Substitutions in a nanobody against Clostridium Gp12

A helical glutamate stood out at the binding site on Gp12, a Clostridium protein, because much of the starting nanobody's CDR2 loop was gathered around it. All structures described here were computed, and every effect on binding was a prediction drawn from the modelled interface, with nothing measured.

Target sequence: MKLILNGKEYKVDKITRKKNTIFNEAYEKIKVKAETNAEFNDDDLDLMVAIIVKLYDEQFTEDEVNEDMEVADIIFNFMQVQIEIQSKLNRNIEKAQKAFQKGK

Starting nanobody (VHH): EVQLVESGGGLVQAGGSLRLSCVASGIDYDLLYAAWYRQPPGNERDWVATISLTRTKYADSVKGRFTVSRDNAKNTLYLQMNSLEPEDTATYYCWDKLYDIWGQGTLVTVSS

Folding the sequences together gives this model.
């Protein structure tokens, strides 16, 4: 997965189980707020920023994100992580299904 | 199950120092977004300090006197309290935003 900050592209290829666990815990809380039309407070945004920085292996800082990334992009990049994780899972399931068919 | 356990509270004279600890247990993970709160006797719980990966924030009443930090290897959050005042008397709680859990609290009493 990737994001742009100050015109520079940052990438992460590997989402470890620890990173996935941390993200999923936050995602469920953010998803509930989005589904109930509750507003995100500063603590919610700060948590999203901390998770983004952690998932990107601290290649940039929380201060850089908070100063240079628009709020809408913070939320977008956080939500995009779920899509990226799900996309990888679907590809791996497809590969496993093809391998199982060939092993008959 | 994730648990937070505070310790290090006690009786101290004004101008003294204490270091509070908050140990997270139940899973092996980092404390990504955590905070200290305090509840003075007969009052509501007030925010004291917040720590994320590298950022810290403090209530105006404690700036320059209190320092929040963590040791990820020990899953422990710290609150170093210096230049303590009688108004700092409270039960101090740690809170983790990710799991939305609180510790049981540790009492700090600052005498004149």
């Amino acid at each position: 997965m990737k994001l742009i900050l100050n015109g520079k592209e940052y990438k992460v290829d590997k989402i470890t189980r620890k990173k996935n666990t941390i993200f999923n815990e936050a995602y469920e809380k953010i998803k509930v707020k989005a589904e109930t039309n509750a507003e995100f407070n500063d603590d919610d945004l700060d948590l999203m920023v901390a998770i983004i920085v952690k998932l990107y292996d601290e290649q940039f800082t929380e201060d850089e994100v908070n100063e240079d990334m628009e709020v809408a992009d913070i939320i977008f990049n956080f939500m995009q992580v779920q899509i990226e994780i799900q996309s990888k899972l679907n590809r791996n399931i497809e590969k496993a299904q093809k391998a199982f068919q060939k092993g008959k | 199950e994730v648990q937070l356990v505070e310790s290090g509270g006690g009786l101290v004279q004004a101008g003294g120092s204490l270091r509070l600890s908050c140990v997270a247990s139940g899973i092996d993970y980092d404390l990504l977004y955590a905070a200290w709160y305090r509840q003075p006797p007969g009052n509501e719980r007030d925010w004291v300090a917040t720590i994320s990966l590298t950022r810290t924030k403090y209530a105006d009443s404690v700036k320059g006197r209190f320092t929040v930090s963590r040791d990820n290897a020990k899953n422990t959050l710290y609150l170093q309290m210096n230049s303590l005042e009688p108004e700092d008397t409270a039960t101090y709680y740690c809170w983790d935003k990710l799991y939305d859990i609180w510790g049981q609290g540790t009492l700090v009493t600052v005498s004149s």

Residues were numbered sequentially along each chain, without an antibody numbering scheme. The glutamate was target E62, which lay near target D46 and D63. The nanobody's CDR1 reached target I22, D46 and K54, while CDR3 met a helical stretch around target E25 and another around D43. Each variant was compared with the working design, the best obtained up to that point.

1. L53V and K57S, both in CDR2, greatly improved predicted binding. Leucine had lain against target A50, V53 and E62. Valine kept the first two and the backbone hydrogen bond to E62, and met target K54 and E58. Serine gave up the lysine's salt bridge to target D46, and binder Y33 lost its hydrogen bonds to target D43 and D46. A smaller side chain may have seated the loop better, but neither substitution was tested alone. Both entered the working design.

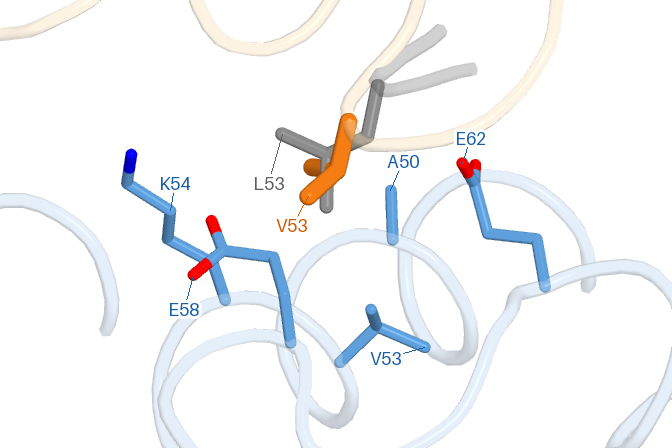
L53V is shown with target A50, V53, K54, E58 and E62, with the old side chain in gray, the new one in orange and target residues in blue. Here and below, any dashes link polar atoms that lie close in one sampled model; only those that persist from model to model count as bonds in the text.

2. Y29A in CDR1 made the modelled interaction stronger. Tyrosine had rested on target K18, T21 and I22 and hydrogen-bonded to T21, whereas alanine only grazed I22. The lost contacts did not explain the gain, although a bulky ring may have hindered the loop's approach to the helix. Alanine was carried forward.

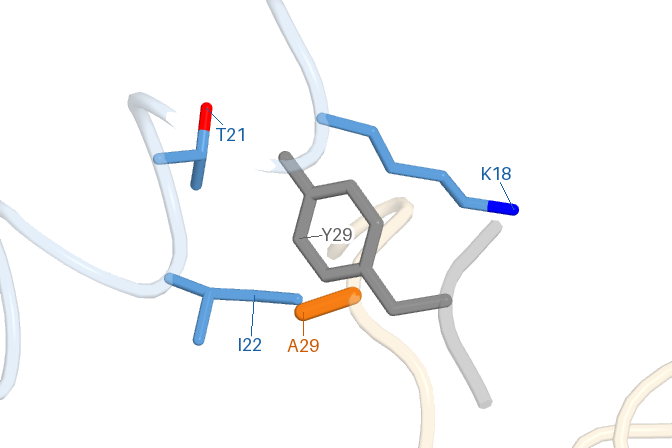
Y29A is shown beside target K18, T21 and I22.

3. L32I in CDR1 with T54E in CDR2 was computed to be highly unfavorable. Isoleucine kept the leucine's contacts with target I22 and K54 and added A50. Glutamate lost the threonine's contact with target E58 and its hydrogen bond to the E62 side chain, and brought a negative charge close to E62 and D63. Repulsion was a plausible cause, though the pair was not separated. Neither was kept.

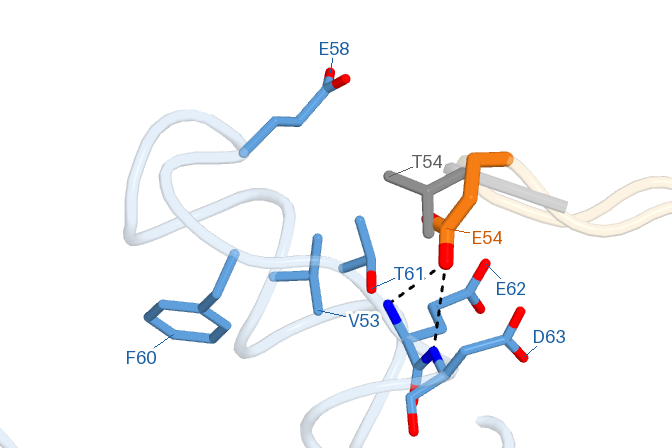
T54E is shown among target E58, T61, E62 and D63.

4. V53I sharply reduced predicted binding. Isoleucine retained all the valine's contacts and also pressed against target E62, while binder R55 lost its close fit against target D63. Since leucine had also belonged to a poorer design, the space here probably suited valine better than a longer side chain. Valine stayed.

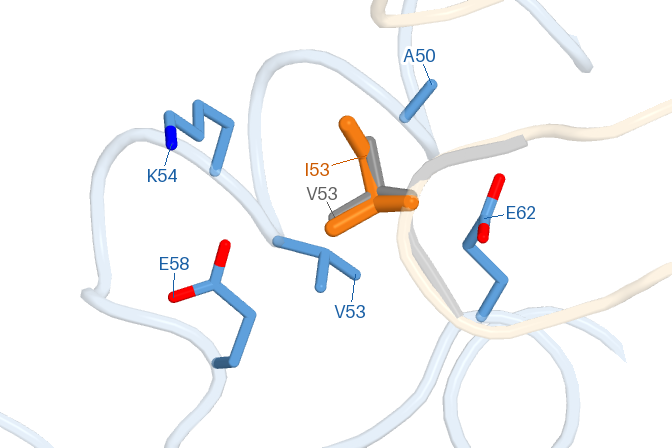
V53I is shown with target A50, V53, K54, E58 and E62.

5. With L98M in CDR3, the modelled interaction became weaker. Leucine had touched target I22, E25 and A26, with a backbone hydrogen bond to target K29. Methionine held only E25 and A26, suggesting that a branched side chain filled this partly nonpolar surface better than a flexible, linear one. Leucine was retained.

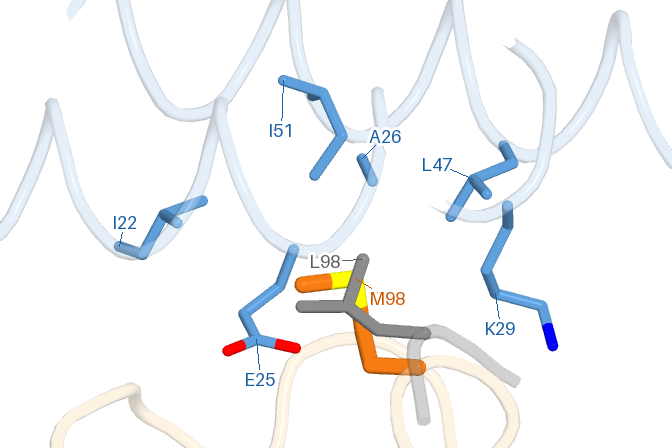
L98M is shown near target I22, E25, A26 and K29.

6. D30N in CDR1 with K97R in CDR3 reduced predicted binding severely. The complex could no longer be modelled reliably, so the new contacts were unknown. Aspartate had formed salt bridges with target K18 and K54, which neutral asparagine could not do. Lysine had lain along target L47 and paired with D43, and arginine kept that charge on a bulkier end group. Either substitution could have been responsible, and both were discarded.

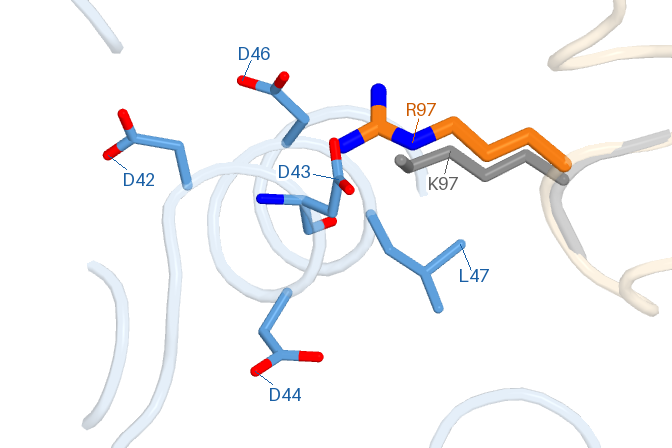
K97R, laid onto the earlier design's pose, is shown with target D43, D44, D46 and L47.

7. Y99W in CDR3 left predicted binding essentially unchanged. Tryptophan preserved the tyrosine's contact with target E25 and extended to T21. Elsewhere, binder L32 gained target A50 and I51, while binder D30 lost its salt bridge to target K18. The position appeared to have room for a larger ring without profiting from it, and tyrosine remained.

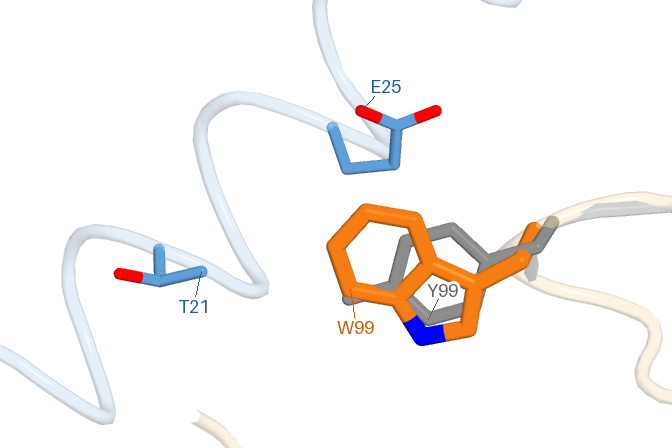
Y99W is shown beside target T21 and E25.

8. L32P in CDR1 was computed to be favorable. Leucine had contacted target I22 and K54, whereas proline sat against I51. The rest of the loop shifted its contacts: binder D28 took over the salt bridge to target K18 from D30, and binder A29 settled against target K18 and T21. Proline restricts the backbone and may have held CDR1 in a shape suited to this helix. It joined the working design.

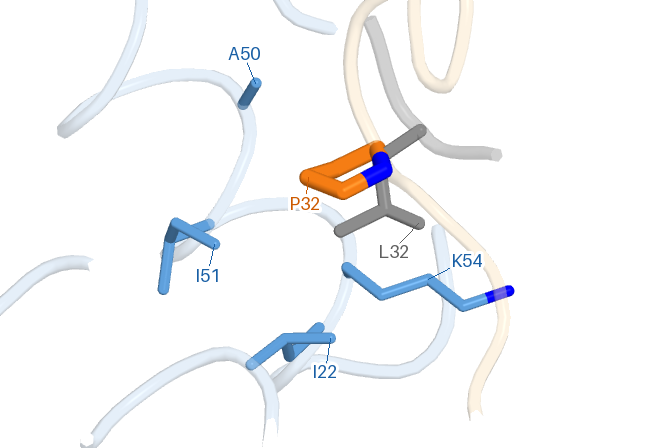
L32P is shown among target I22, A50, I51 and K54.

9. A29G weakened the modelled interaction. Alanine had fitted against target K18 and T21, but glycine only brushed K18 and I22, and binder L98 lost touch with target L47. Removing the methyl group probably cost a small, useful contact and loosened the loop. Alanine was kept.

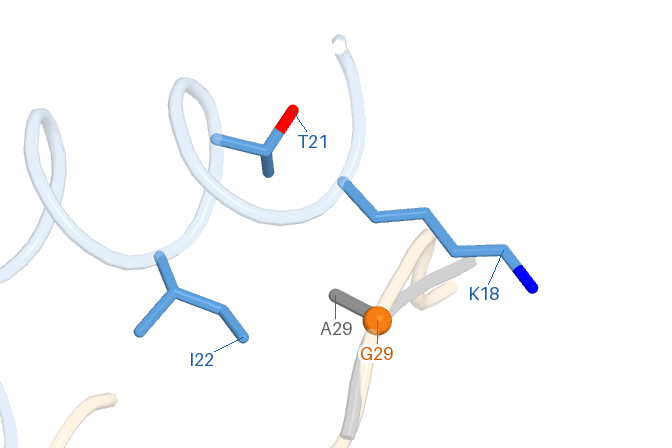
A29G is shown with target K18, T21 and I22.

10. Predicted binding fell steeply with T54L and Y99I, and no dependable binding geometry emerged. Threonine had nestled against target E58 and T61 and hydrogen-bonded to both the backbone and side chain of E62. Leucine had no hydroxyl to offer there, while isoleucine removed the ring that had covered target E25. Their separate effects were unresolved, and neither was adopted.

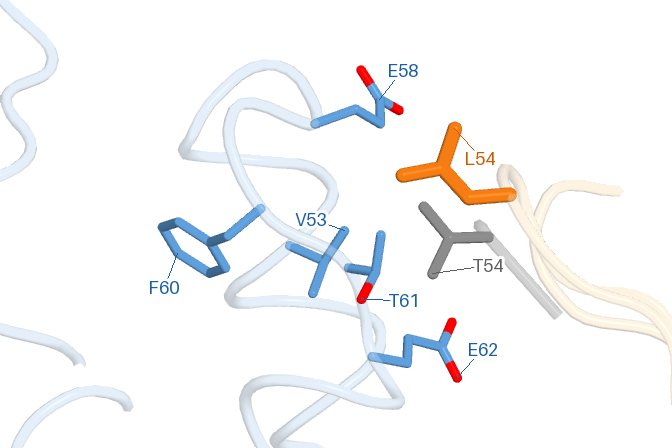
T54L is shown near target E58, F60, T61 and E62.

11. P32S with K97H was computed to be strongly unfavorable, leaving the placement of the nanobody uncertain. Serine lacked the rigidity of the proline that had met target I51. Histidine, shorter than lysine and mostly neutral, was unlikely to sustain the salt bridge to target D43. Either loss might have mattered, and both substitutions were dropped.

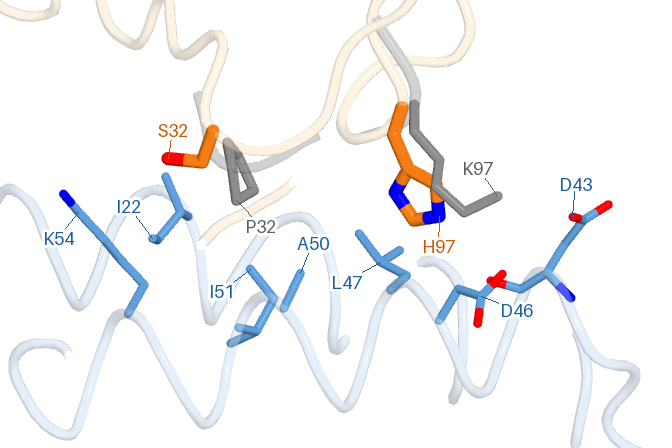
K97H and P32S, laid onto the earlier design's pose, are shown with target D43, L47, I51 and K54.

12. Y33L in CDR1 with T54S made the modelled interaction much weaker. Leucine kept the tyrosine's contact with target D46 and added L47. Serine preserved the threonine's hydrogen bonds to target E62 but no longer touched E58. Binder K97 also moved its salt bridge from target D43 to D44 and lost its backbone bond to target K29. Keeping the E62 bonds was thus not enough in this pair, which was rejected.

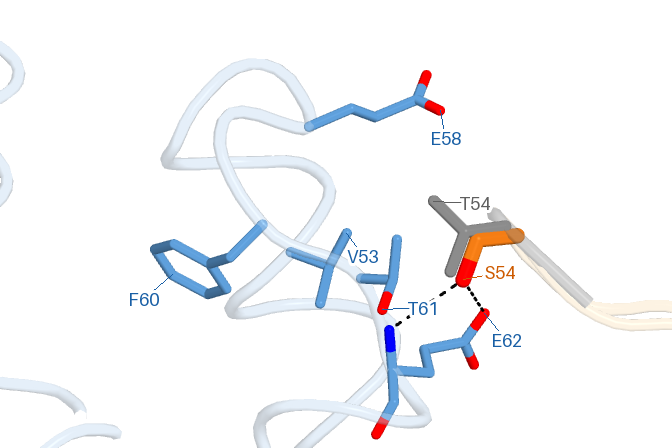
T54S is shown with target E58, T61 and E62.

13. Y99F reduced predicted binding. Phenylalanine lay against target E25 just as tyrosine had, and the only loss was the close fit of binder K97 against target D43. The contacts offered little explanation. Because tryptophan had been tolerated, a ring bearing a polar group may have suited this acidic neighbor better. Tyrosine stayed.

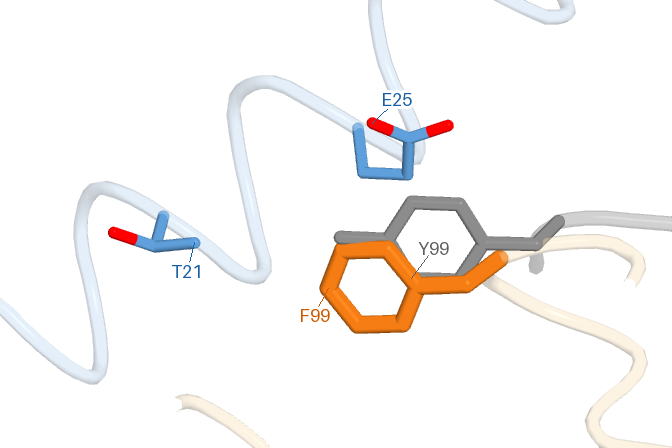
Y99F is shown beside target T21 and E25.

14. I27L and D28W in CDR1 were together computed to be unfavorable. Leucine lost the isoleucine's contact with target T21. Tryptophan spread across target R17, K18 and T21 but gave up the aspartate's salt bridge to K18, which binder A29 also ceased to touch. Broader coverage seemed a poor exchange for charge pairing, although I27L may have contributed. Neither was carried forward.

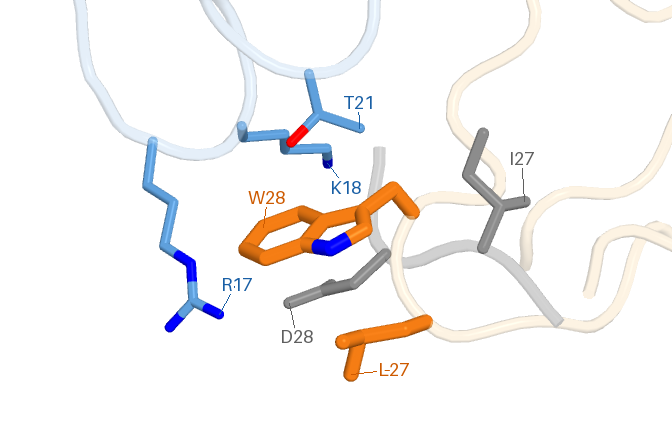
D28W and I27L are shown with target R17, K18 and T21.

15. With Y99N, predicted binding was greatly reduced. Asparagine scarcely reached target E25, on which tyrosine had rested. In CDR1, D28 lost its salt bridge to target K18, and A29 came away from target K18 and T21. Polarity alone therefore seemed insufficient, and a large ring may have helped to steady both loops on this helix. The substitution was discarded.

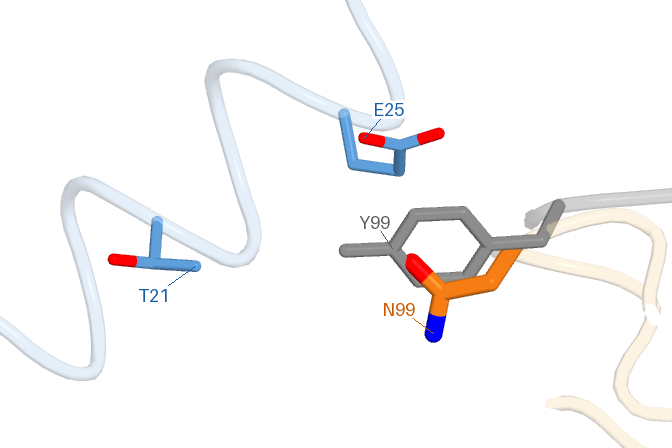
Y99N is shown near target T21 and E25.

16. A29F gave a weaker modelled interaction. Phenylalanine contacted target T21 and I22 where alanine had contacted K18 and T21, and binder L98 lost target L47. With tyrosine and glycine also inferior to alanine, the position appeared to call for a side chain that was present but small. Alanine remained.

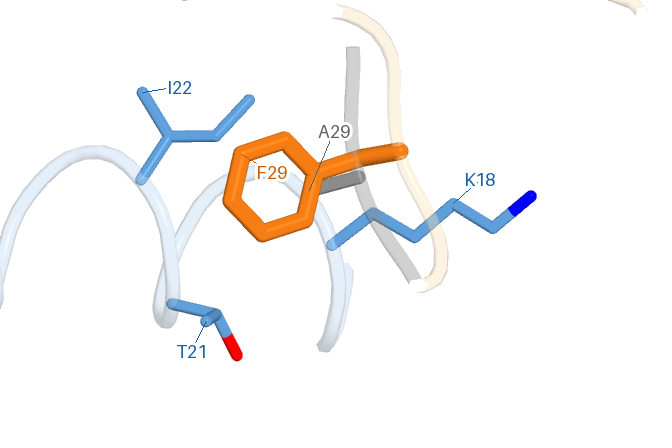
A29F is shown with target K18, T21 and I22.

17. K97D was computed to be very unfavorable, and the nanobody could not be placed with confidence. Lysine had paired with target D43, lain along L47 and made a backbone hydrogen bond to target K29. Aspartate would have put a short, negative side chain near target D43 and D46, probably turning attraction into repulsion. Lysine was retained.

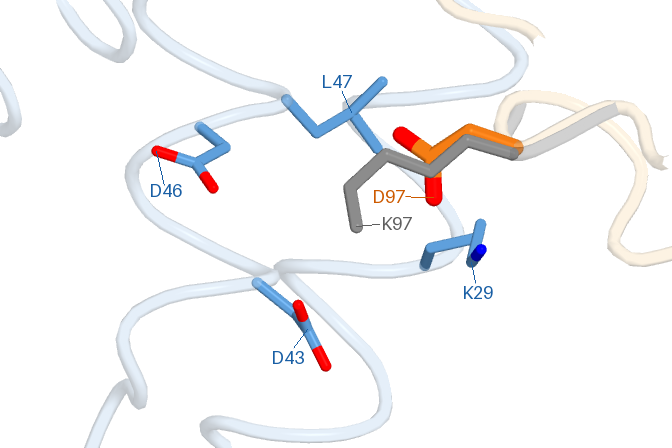
K97D, laid onto the earlier design's pose, is shown with target K29, D43, D46 and L47.

18. T54H weakened the modelled interaction considerably. Histidine still touched target E58 and T61 and gained a hydrogen bond to E58, but of the threonine's bonds to E62 it kept only the one from its own backbone. Binder K97 also lost its salt bridge to target D43. The ring was probably too large to take the hydroxyl's place beside E62, and threonine stayed.

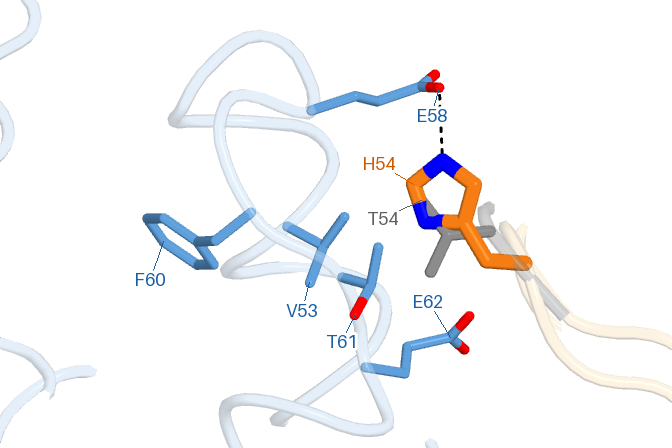
T54H is shown among target E58, T61 and E62.

19. P32L with L98Y greatly reduced predicted binding and yielded no trustworthy model of the complex. The first substitution reversed the earlier gain from proline, which had contacted target I51. The second placed a large polar ring where leucine had fitted among target I22, E25, A26 and L47. Crowding may have compounded the loss of proline, but the effects were not separated. Neither was kept.

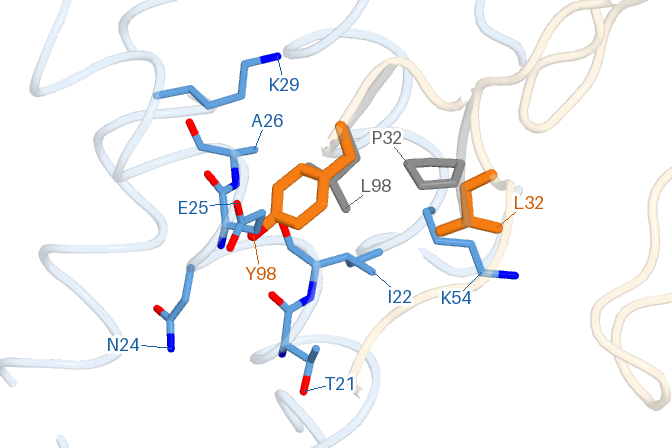
L98Y and P32L, laid onto the earlier design's pose, are shown with target I22, E25, A26 and K54.

The best design overall was variant 8, which carried Y29A, L32P, L53V and K57S. Its predicted binding was much stronger than that of the starting nanobody, and its interface was modelled with confidence.

Final sequence: EVQLVESGGGLVQAGGSLRLSCVASGIDADLPYAAWYRQPPGNERDWVATISVTRTSYADSVKGRFTVSRDNAKNTLYLQMNSLEPEDTATYYCWDKLYDIWGQGTLVTVSS

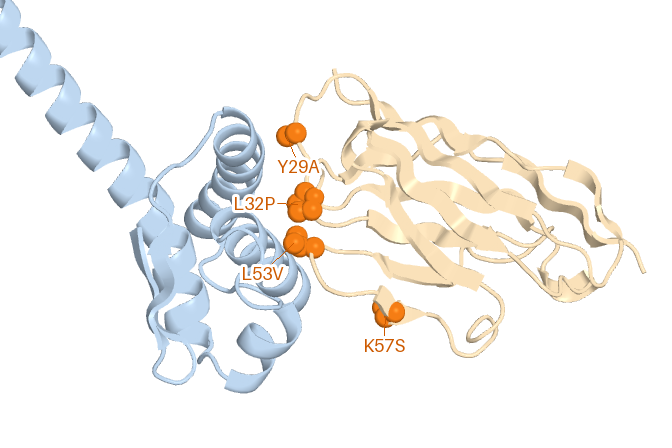
The whole final complex is shown with the target in pale blue, the binder in pale orange and the side chains that differ from the start as orange spheres.

On this target, the predictions favored a compact CDR2 around target E62. Binder position 53 was best served by valine against target A50, V53 and K54, and position 54 by threonine, whose small hydroxyl-bearing side chain suited hydrogen bonding to E62. Binder S52 and R55 completed the contacts with target E62 and D63, though neither was varied. In CDR1, the predictions favored alanine at 29 and proline at 32. Aspartates at 28 and 30 paired with target K18 and K54, and Y33 lay against target D46, but these were changed only alongside other residues. In CDR3, the preferred residues were lysine at 97 facing target D43, leucine at 98 against target I22, A26 and L47, and tyrosine or tryptophan at 99 over target E25.

The predictions argued against extra bulk at binder positions 29, 53 and 54, glycine at 29, methionine at 98, and a small side chain or wholly nonpolar ring at 99. They also disfavored negative charge at 97 and, less certainly, at 54, both of which faced acidic target residues. Close fit and complementary charge appeared to matter more than additional contact.